Tuning a nanobody against a GntR-type helix-turn-helix protein

The target was a Streptomycetaceae protein containing a GntR-type helix-turn-helix domain. Its site combined helices rich in acidic side chains with a loop carrying tryptophan, proline and basic residues.

The target sequence, possibly one domain of the protein: MTLMSNEAVQPYQRIVQDVRDEIRSGRWTAGTKLPSTRELAEGYGVAAGTVQRALTELRTAGLIYSHQGRGSFITETASESSEDSTARALRALEEQVADLAARLERIEKGRSD

The starting nanobody, with both chains numbered sequentially rather than by an antibody scheme: EVQLVESGGRLVRTGGSLRLSCAASGFRFPLYALGWFRQAPGKEREVVAAIRGSDGRTWHADFVKGRFTISRDNAKNTVYLQMNSLKPEDTAVYYCAATRMFTASLGESSFDYWGQGTQVTVSS

Predicted structure:
């Protein structure tokens, strides 16, 4: 389940999630230019203010940066920043479990000698 | 995972009409440009029409102008090709394709994702 999980998705959140999905998948990489505010507003059928709210959230999350007069672009660190906090915590826990499993295996081998 | 699935290809008579559909999953059209290509037996794949998902701007090849119209429905994540005044030379497999490119190159190499194709056959 995607962890934007529980409630009706507001229009700006759809734009945010779609951009996060493109980054997470590797389809959009550092330096990729986003469509303009006008293009996004038209394509998603929303007001420009809704698009600006989505762009502000993406910028705050470190996924995009603005270039004066040229538009918005994917940041160098976007792949690291695209995970939500729950996905990040799950991955960290998975790493801890893997480490503990490896340590346990070494202890069990040592005992058999 | 990205998928493009074409539908609507069938046998029609010369002068007839047909609408092709391309349903996409794994990405949203406002972030992409989409196109229809066709390939007749023994020929190279050629672009028929393209649309920018972000603003709906379209391009049509000269050999189909006035007869074919590309359109999109971003809410359904679907692109259409309305084909009117069909001719036997329109017989081909029609492919839907997508790219994040928004600029002038409409060649086959500019498109990253492809459907499996739908056969259109135009009889005399």
């Amino acid at each position: 389940m995607t962890l934007m999980s529980n409630e009706a998705v507001q229009p700006y959140q759809r734009i945010v999630q779609d951009v996060r999905d493109e980054i997470r998948s590797g389809r959009w990489t550092a330096g990729t230019k986003l469509p303009s505010t006008r293009e996004l507003a038209e394509g998603y059928g929303v007001a420009a203010g809704t698009v600006q709210r989505a762009l502000t959230e993406l910028r705050t999350a470190g996924l995009i940066y603005s270039h004066q007069g040229r538009g918005s672009f994917i940041t160098e660190t976007a792949s690291e920043s695209s995970e939500d906090s729950t996905a990040r915590a799950l991955r960290a826990l998975e790493e801890q479990v893997a480490d503990l499993a490896a340590r346990l295996e070494r202890i069990e081998k040592g005992r058999s000698d | 995972e990205v998928q493009l699935v074409e539908s609507g290809g069938r046998l029609v008579r010369t002068g007839g009409s047909l609408r092709l559909s391309c349903a996409a999953s794994g990405f949203r059209f406002p972030l992409y440009a989409l196109g229809w290509f066709r390939q007749a037996p023994g020929k190279e794949r050629e672009v028929v029409a393209a649309i920018r998902g972000s603003d709906g701007r379209t391009w049509h090849a000269d050999f189909v102008k006035g007869r074919f119209t590309i359109s999109r429905d971003n809410a359904k994540n679907t692109v259409y090709l309305q084909m009117n005044s069909l001719k036997p030379e329109d017989t081909a497999v029609y492919y839907c394709a997508a790219t994040r490119m928004f600029t002038a190159s409409l060649g086959e190499s500019s498109f990253d994702y492809w459907g499996q194709g739908t056969q259109v056959t135009v009889s005399s």

At the outset, the binder's CDR1 loop lay against target D18, E22, R27, W28 and Y44, CDR2 faced E39 and G43, and CDR3 reached R27, W28 and P35. Each step mutated the working design, meaning the best so far, and was compared with it. All structures and outcomes here came from computation, and none was checked at the bench.

Step 1. S54D/Y113N changed two binder loops. S54 in CDR2 had rested against target E39 and shared a backbone hydrogen bond with G43, while Y113 in CDR3 had leaned on target R27. The pair ranked worse, and the variant could not be placed reliably. An acid beside E39 may have been repelled, although either mutation could have been responsible.

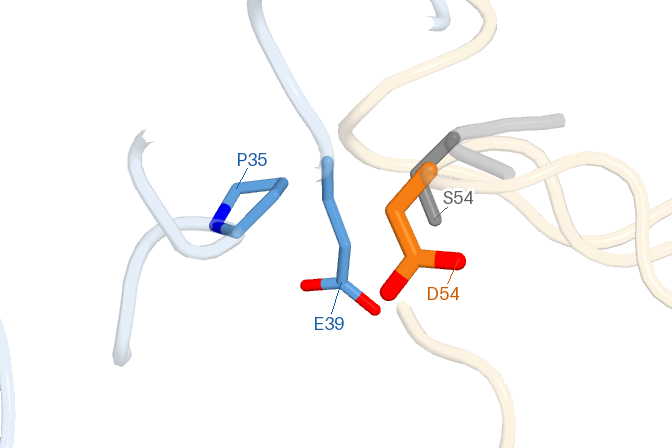
S54D overlaid near target P35 and E39, with the old side chain gray, the new one orange and target residues blue. Dashes in these pictures mark polar contacts in a single prediction; some don't hold up in repeat predictions, and the text doesn't count them.

Step 2. M101F put an aromatic ring at a CDR3 position that had no lasting contact with the target. Predicted affinity fell. No dependable binding geometry emerged, and the contacts did not explain the loss.

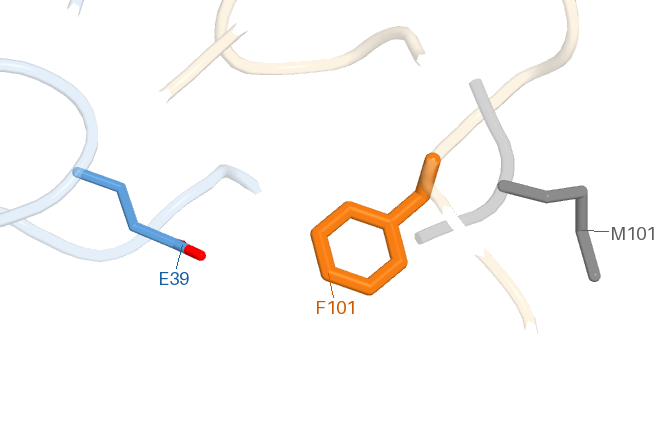
M101F overlaid near target E39.

Step 3. R28Y/R52H replaced two binder arginines that formed salt bridges, R28 in CDR1 with target D18 and R52 in CDR2 with target E39. The variant was predicted to bind worse, and its placement was uncertain. Giving up positive charge against an acidic surface was a plausible cost, though the two mutations were not separated.

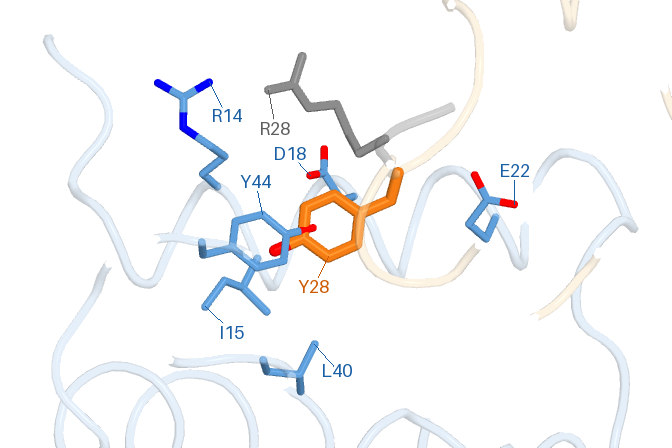
R28Y overlaid among target residues including D18, E22 and Y44.

Step 4. R57N exchanged a CDR2 arginine, which had no regular partner on the target, for a neutral amide. Predicted affinity was lower, with no trustworthy model of the complex. Direct contacts offered no explanation, but longer-range attraction to the acidic site may have weakened.

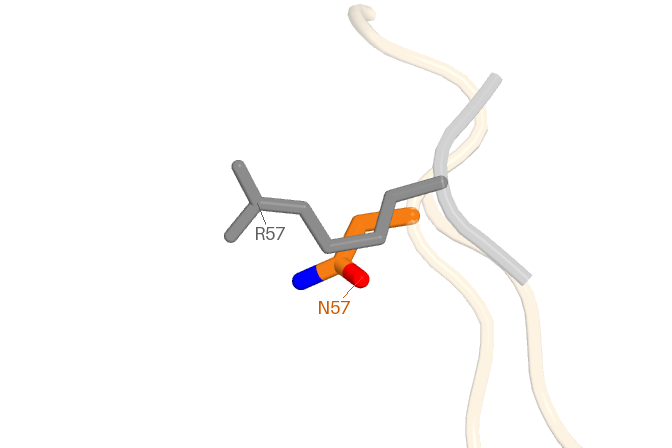
R57N, with no target residue near enough to draw.

Step 5. F27Q/D55Y altered binder F27 in CDR1, which only grazed target E22 and R27, and D55 in CDR2, whose negative charge sat near target E39. This combination ranked far worse and left the interface unresolved. The phenylalanine may have supported the shape of CDR1, or tyrosine may have fitted poorly in CDR2.

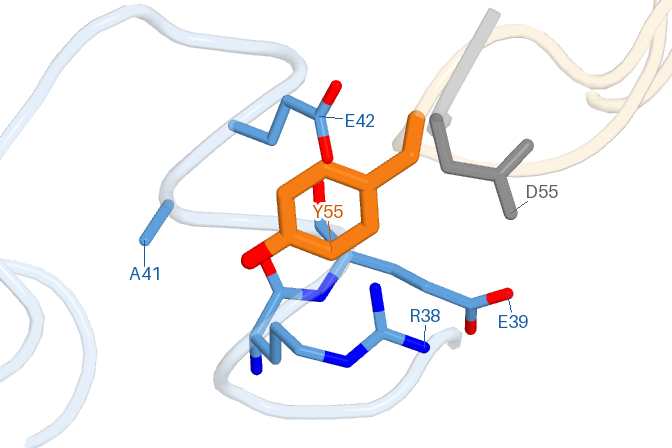
D55Y overlaid near target R38, E39 and E42.

Step 6. G26L/L31E stayed within CDR1. The backbone of binder G26 had hydrogen-bonded to target R27, and L31 had nestled against target D18, W28 and P35. The change was predicted to be severely damaging, and no reliable complex was found. Glutamate probably suited a partly hydrophobic patch beside an aspartate poorly, and losing glycine could also have strained the loop.

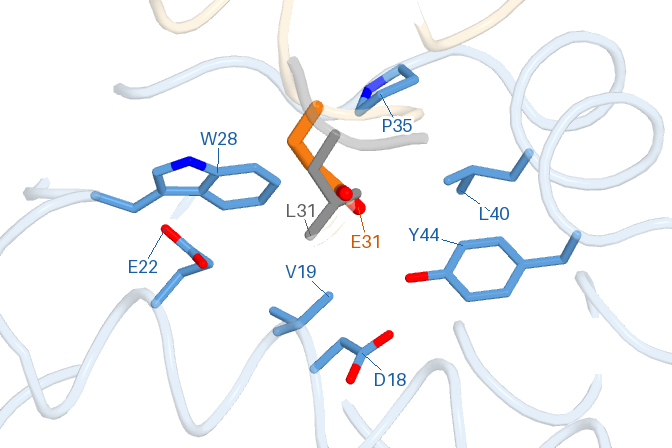
L31E overlaid among target residues including D18, W28 and P35.

Step 7. S54G removed the side chain of the binder serine that touched target E39 and bonded to the G43 backbone. Predicted affinity fell, and the binding mode became uncertain. Glycine can still make backbone hydrogen bonds, so lost side-chain contact or a looser CDR2 seemed the likelier cause.

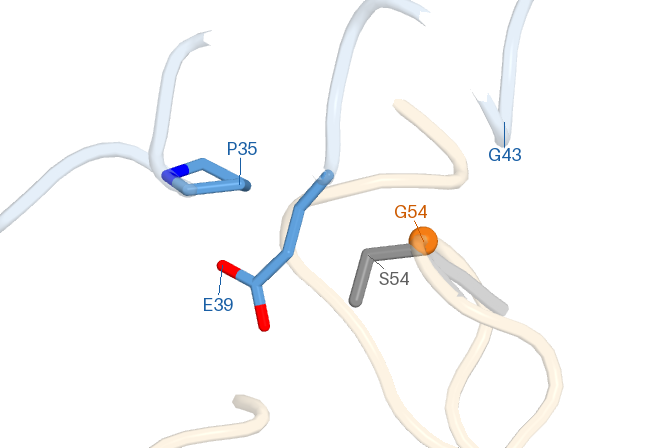
S54G overlaid near target P35, E39 and G43.

Step 8. Y32N shortened the CDR1 tyrosine that lay against target E22 and hydrogen-bonded to both E22 and R27. It ranked worse, leaving the starting sequence as the working design. New contacts could not be assigned, but asparagine presumably lacked the reach and broad surface of tyrosine.

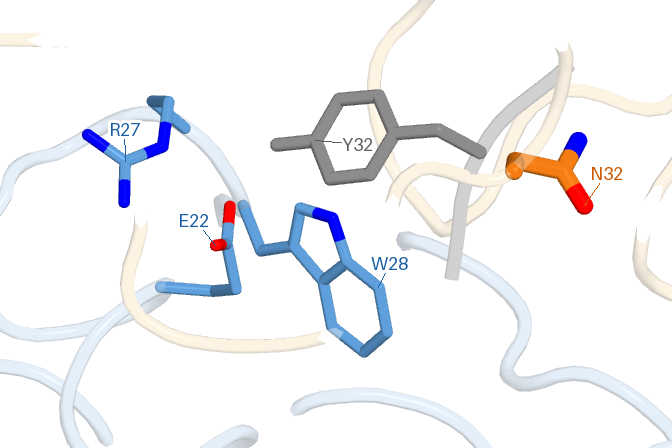
Y32N overlaid near target E22, R27 and W28.

Step 9. D55H replaced the CDR2 aspartate near target E39 with a largely neutral histidine. Predicted affinity rose sharply, and the mutation joined the working design. H55 itself held no consistent contact, but the interface shifted. Binder F27 settled against target R27, and binder R28 gained a salt bridge to D21. Meanwhile binder V2 left R27, L31 left P35, and Y32 lost its hydrogen bond to R27. Relief of charge repulsion was the likely benefit. Step 5 had also removed this acid, but with a bulkier ring and a second mutation that may have masked any gain.

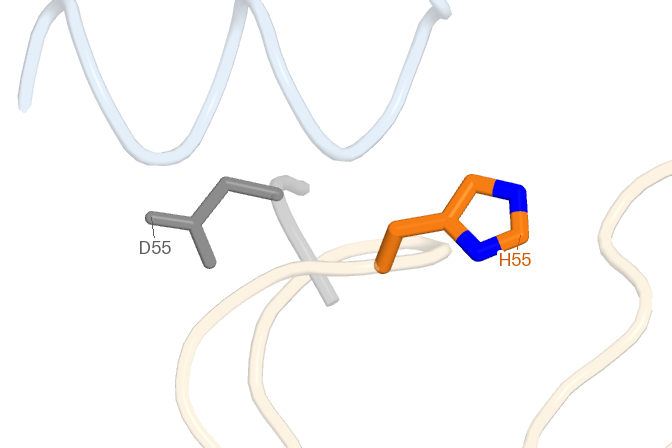
D55H in overlay, with no target residue within drawing range.

Step 10. Y32R offered a positive charge in place of the binder tyrosine, which now hydrogen-bonded to target E22 and W28. The variant was predicted to bind far worse and had no well-defined position on the target. Together with Y32N, this suggested that the shape and bonding geometry of tyrosine mattered more than a charge complementary to E22.

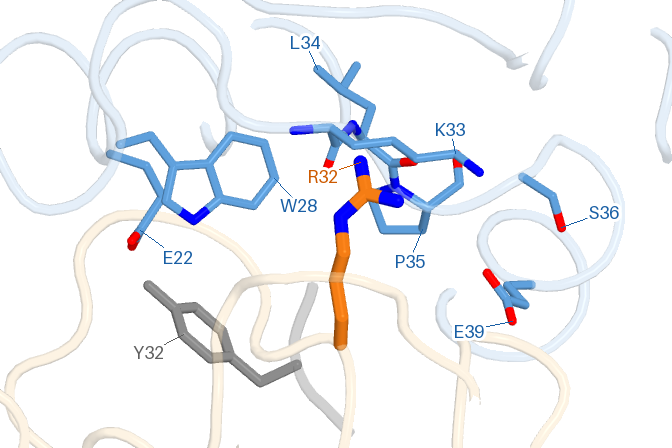
Y32R overlaid among target residues including E22, W28 and P35.

Step 11. L31Q placed a polar amide where the CDR1 leucine now sat against target D18, V19, W28 and Y44. Predicted affinity was much lower, and the new contacts could not be established. This single mutation, consistent with the earlier pair containing L31E, suggested that the patch needed a hydrophobic partner.

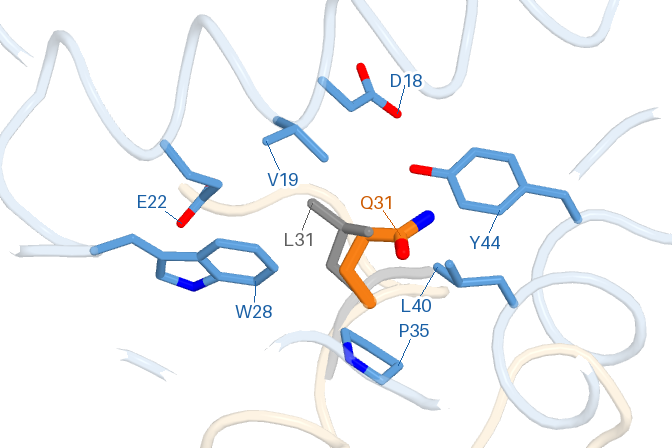
L31Q overlaid among target residues including D18, V19, W28 and Y44.

Step 12. Y32F/S54F introduced two phenylalanines. Binder Y32 had been hydrogen-bonding to target E22 and W28, and S54 to the backbone of target E42. The result ranked far worse, without a credible binding geometry. Both hydroxyl groups were gone and position 54 had become much bulkier, so lost hydrogen bonds, crowding or both could have contributed.

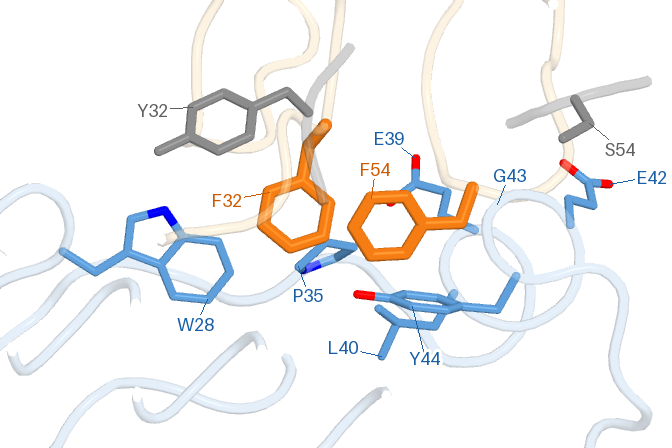
Y32F/S54F overlaid near target residues including W28, E39 and E42.

Step 13. R100T/F102L trimmed two CDR3 side chains. R100 had lain across target W28 and T32 and hydrogen-bonded to the R27 backbone, whereas F102 by now had no persistent contact. Predicted affinity fell steeply, and the interface could not be modelled with confidence. Threonine was probably too short to stand in for arginine, though F102 might also have supported the loop.

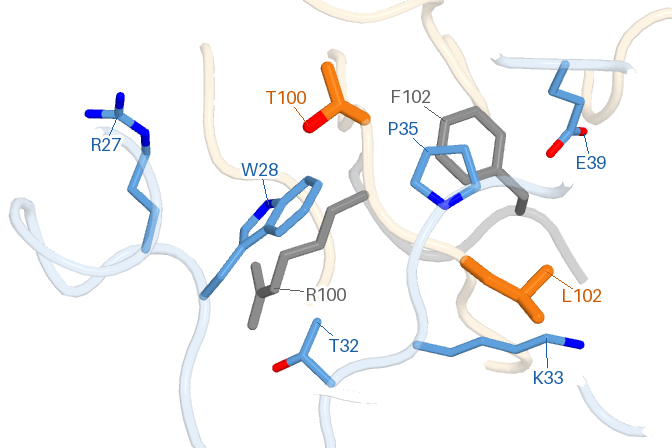
R100T/F102L with target residues including R27, W28, T32 and P35.

Step 14. G56R/M101F changed a CDR2 glycine that just brushed target E42, along with the CDR3 methionine that still lacked a stable partner. The pair was predicted to be strongly advantageous, and both mutations were carried forward. Binder R56 formed a salt bridge with target E42, as did the neighbouring R57, and binder S54 switched its hydrogen bond from the backbone of E42 to its side chain. F101 only skimmed target K33. The network around E42 seemed the likelier source of the gain, especially as M101F alone had ranked worse in step 2. That test used an earlier design, however, so the credit could not be firmly divided.

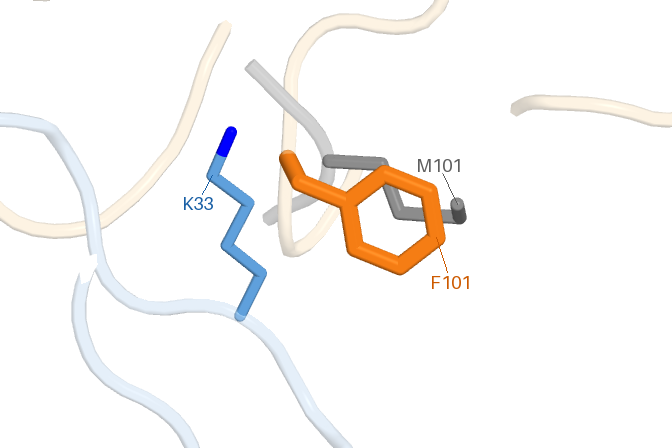
M101F with target K33.

Step 15. P30G/D112E replaced the CDR1 proline resting on target Y44 and lengthened a CDR3 acid that had no sustained target contact. It ranked far worse. G30 kept only a faint touch on Y44, and E112 found no partner either. Losing the contact surface and rigidity of proline was a reasonable explanation, although P30G was not tested alone.

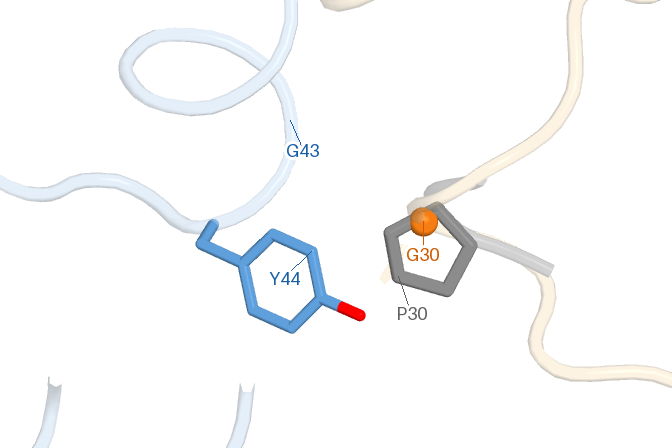
P30G with target G43 and Y44.

Step 16. G53Q/R100Y altered a CDR2 glycine lying at the fringe of target E39, E42 and G43, and the CDR3 arginine that met target R27, W28 and T32. The pair was predicted to be tolerated, ranking about the same, and was not adopted. Q53 reached target P35, while Y100 kept the W28 and T32 contacts without the hydrogen bond to R27. Binder S54 gained contact with E39, but R57 lost its hold on target R38 and E42. Gains and losses may have cancelled, with tyrosine supplying enough surface to substitute for arginine.

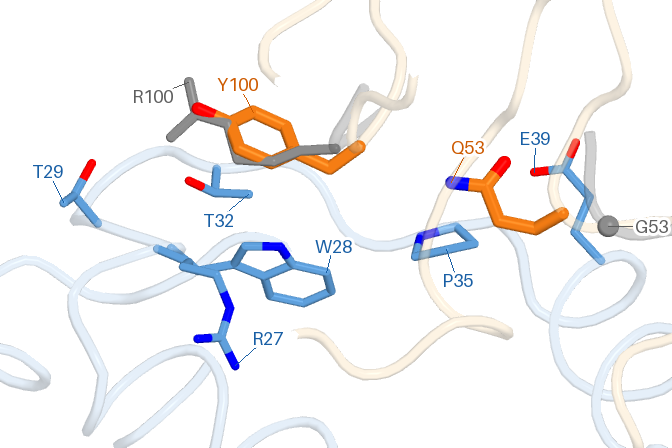
G53Q/R100Y with target residues including R27, W28, T32 and P35.

Step 17. G53E/R57H changed the same glycine and binder R57, which bridged to target E42 while lying against the similarly charged R38. Predicted affinity was essentially unchanged, so the working design stood. E53 met target P35 but brought negative charge near E39, and H57 hydrogen-bonded to E39. Binder S54 also came against E39, and F101 against K33. These contacts may have offset the lost salt bridge and the new repulsion.

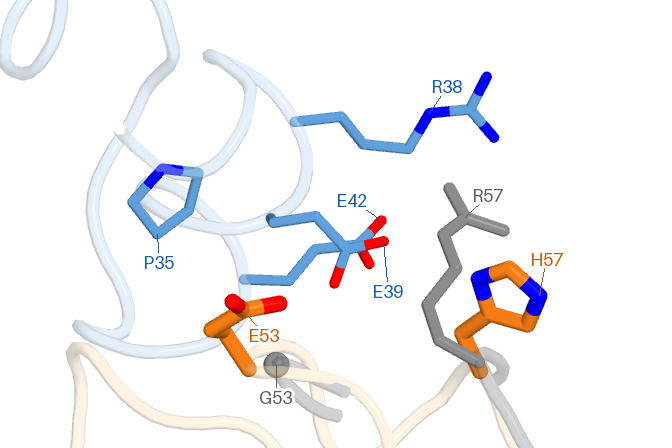
G53E/R57H with target P35, R38, E39 and E42.

The best design overall came from step 14 and carried D55H/G56R/M101F. It ranked far better than the starting nanobody, and its interface was modelled with confidence.

Its sequence: EVQLVESGGRLVRTGGSLRLSCAASGFRFPLYALGWFRQAPGKEREVVAAIRGSHRRTWHADFVKGRFTISRDNAKNTVYLQMNSLKPEDTAVYYCAATRFFTASLGESSFDYWGQGTQVTVSS

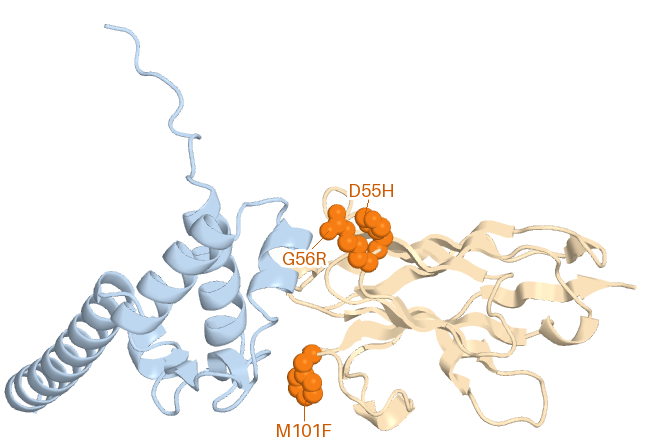
The whole final complex, with the target pale blue, the binder pale orange and the D55H/G56R/M101F side chains as orange spheres.

So what did this target want from a binder? In CDR1, the predictions favored a hydrophobic L31 against target V19, W28 and Y44, probably helped by a rigid P30, and a tyrosine at 32 bonding to target E22 and W28. Binder G26 and F27 held target R27, while binder R28 paired with D18 and D21. In CDR3, position 100 appeared to need a large side chain covering target W28 and T32. Framework N74 added a hydrogen bond to the target's G43 backbone.

In CDR2, the predictions favored positive charge facing the target's acids, with R52 at E39, R56 and R57 at E42, and a small, hydrogen-bonding serine at 54. The clearest single gain came from exchanging the acid at binder position 55 for histidine. The things to avoid were that acid, polar replacements for L31, substitutions at Y32 or S54, and removal of binder arginines without compensating contacts.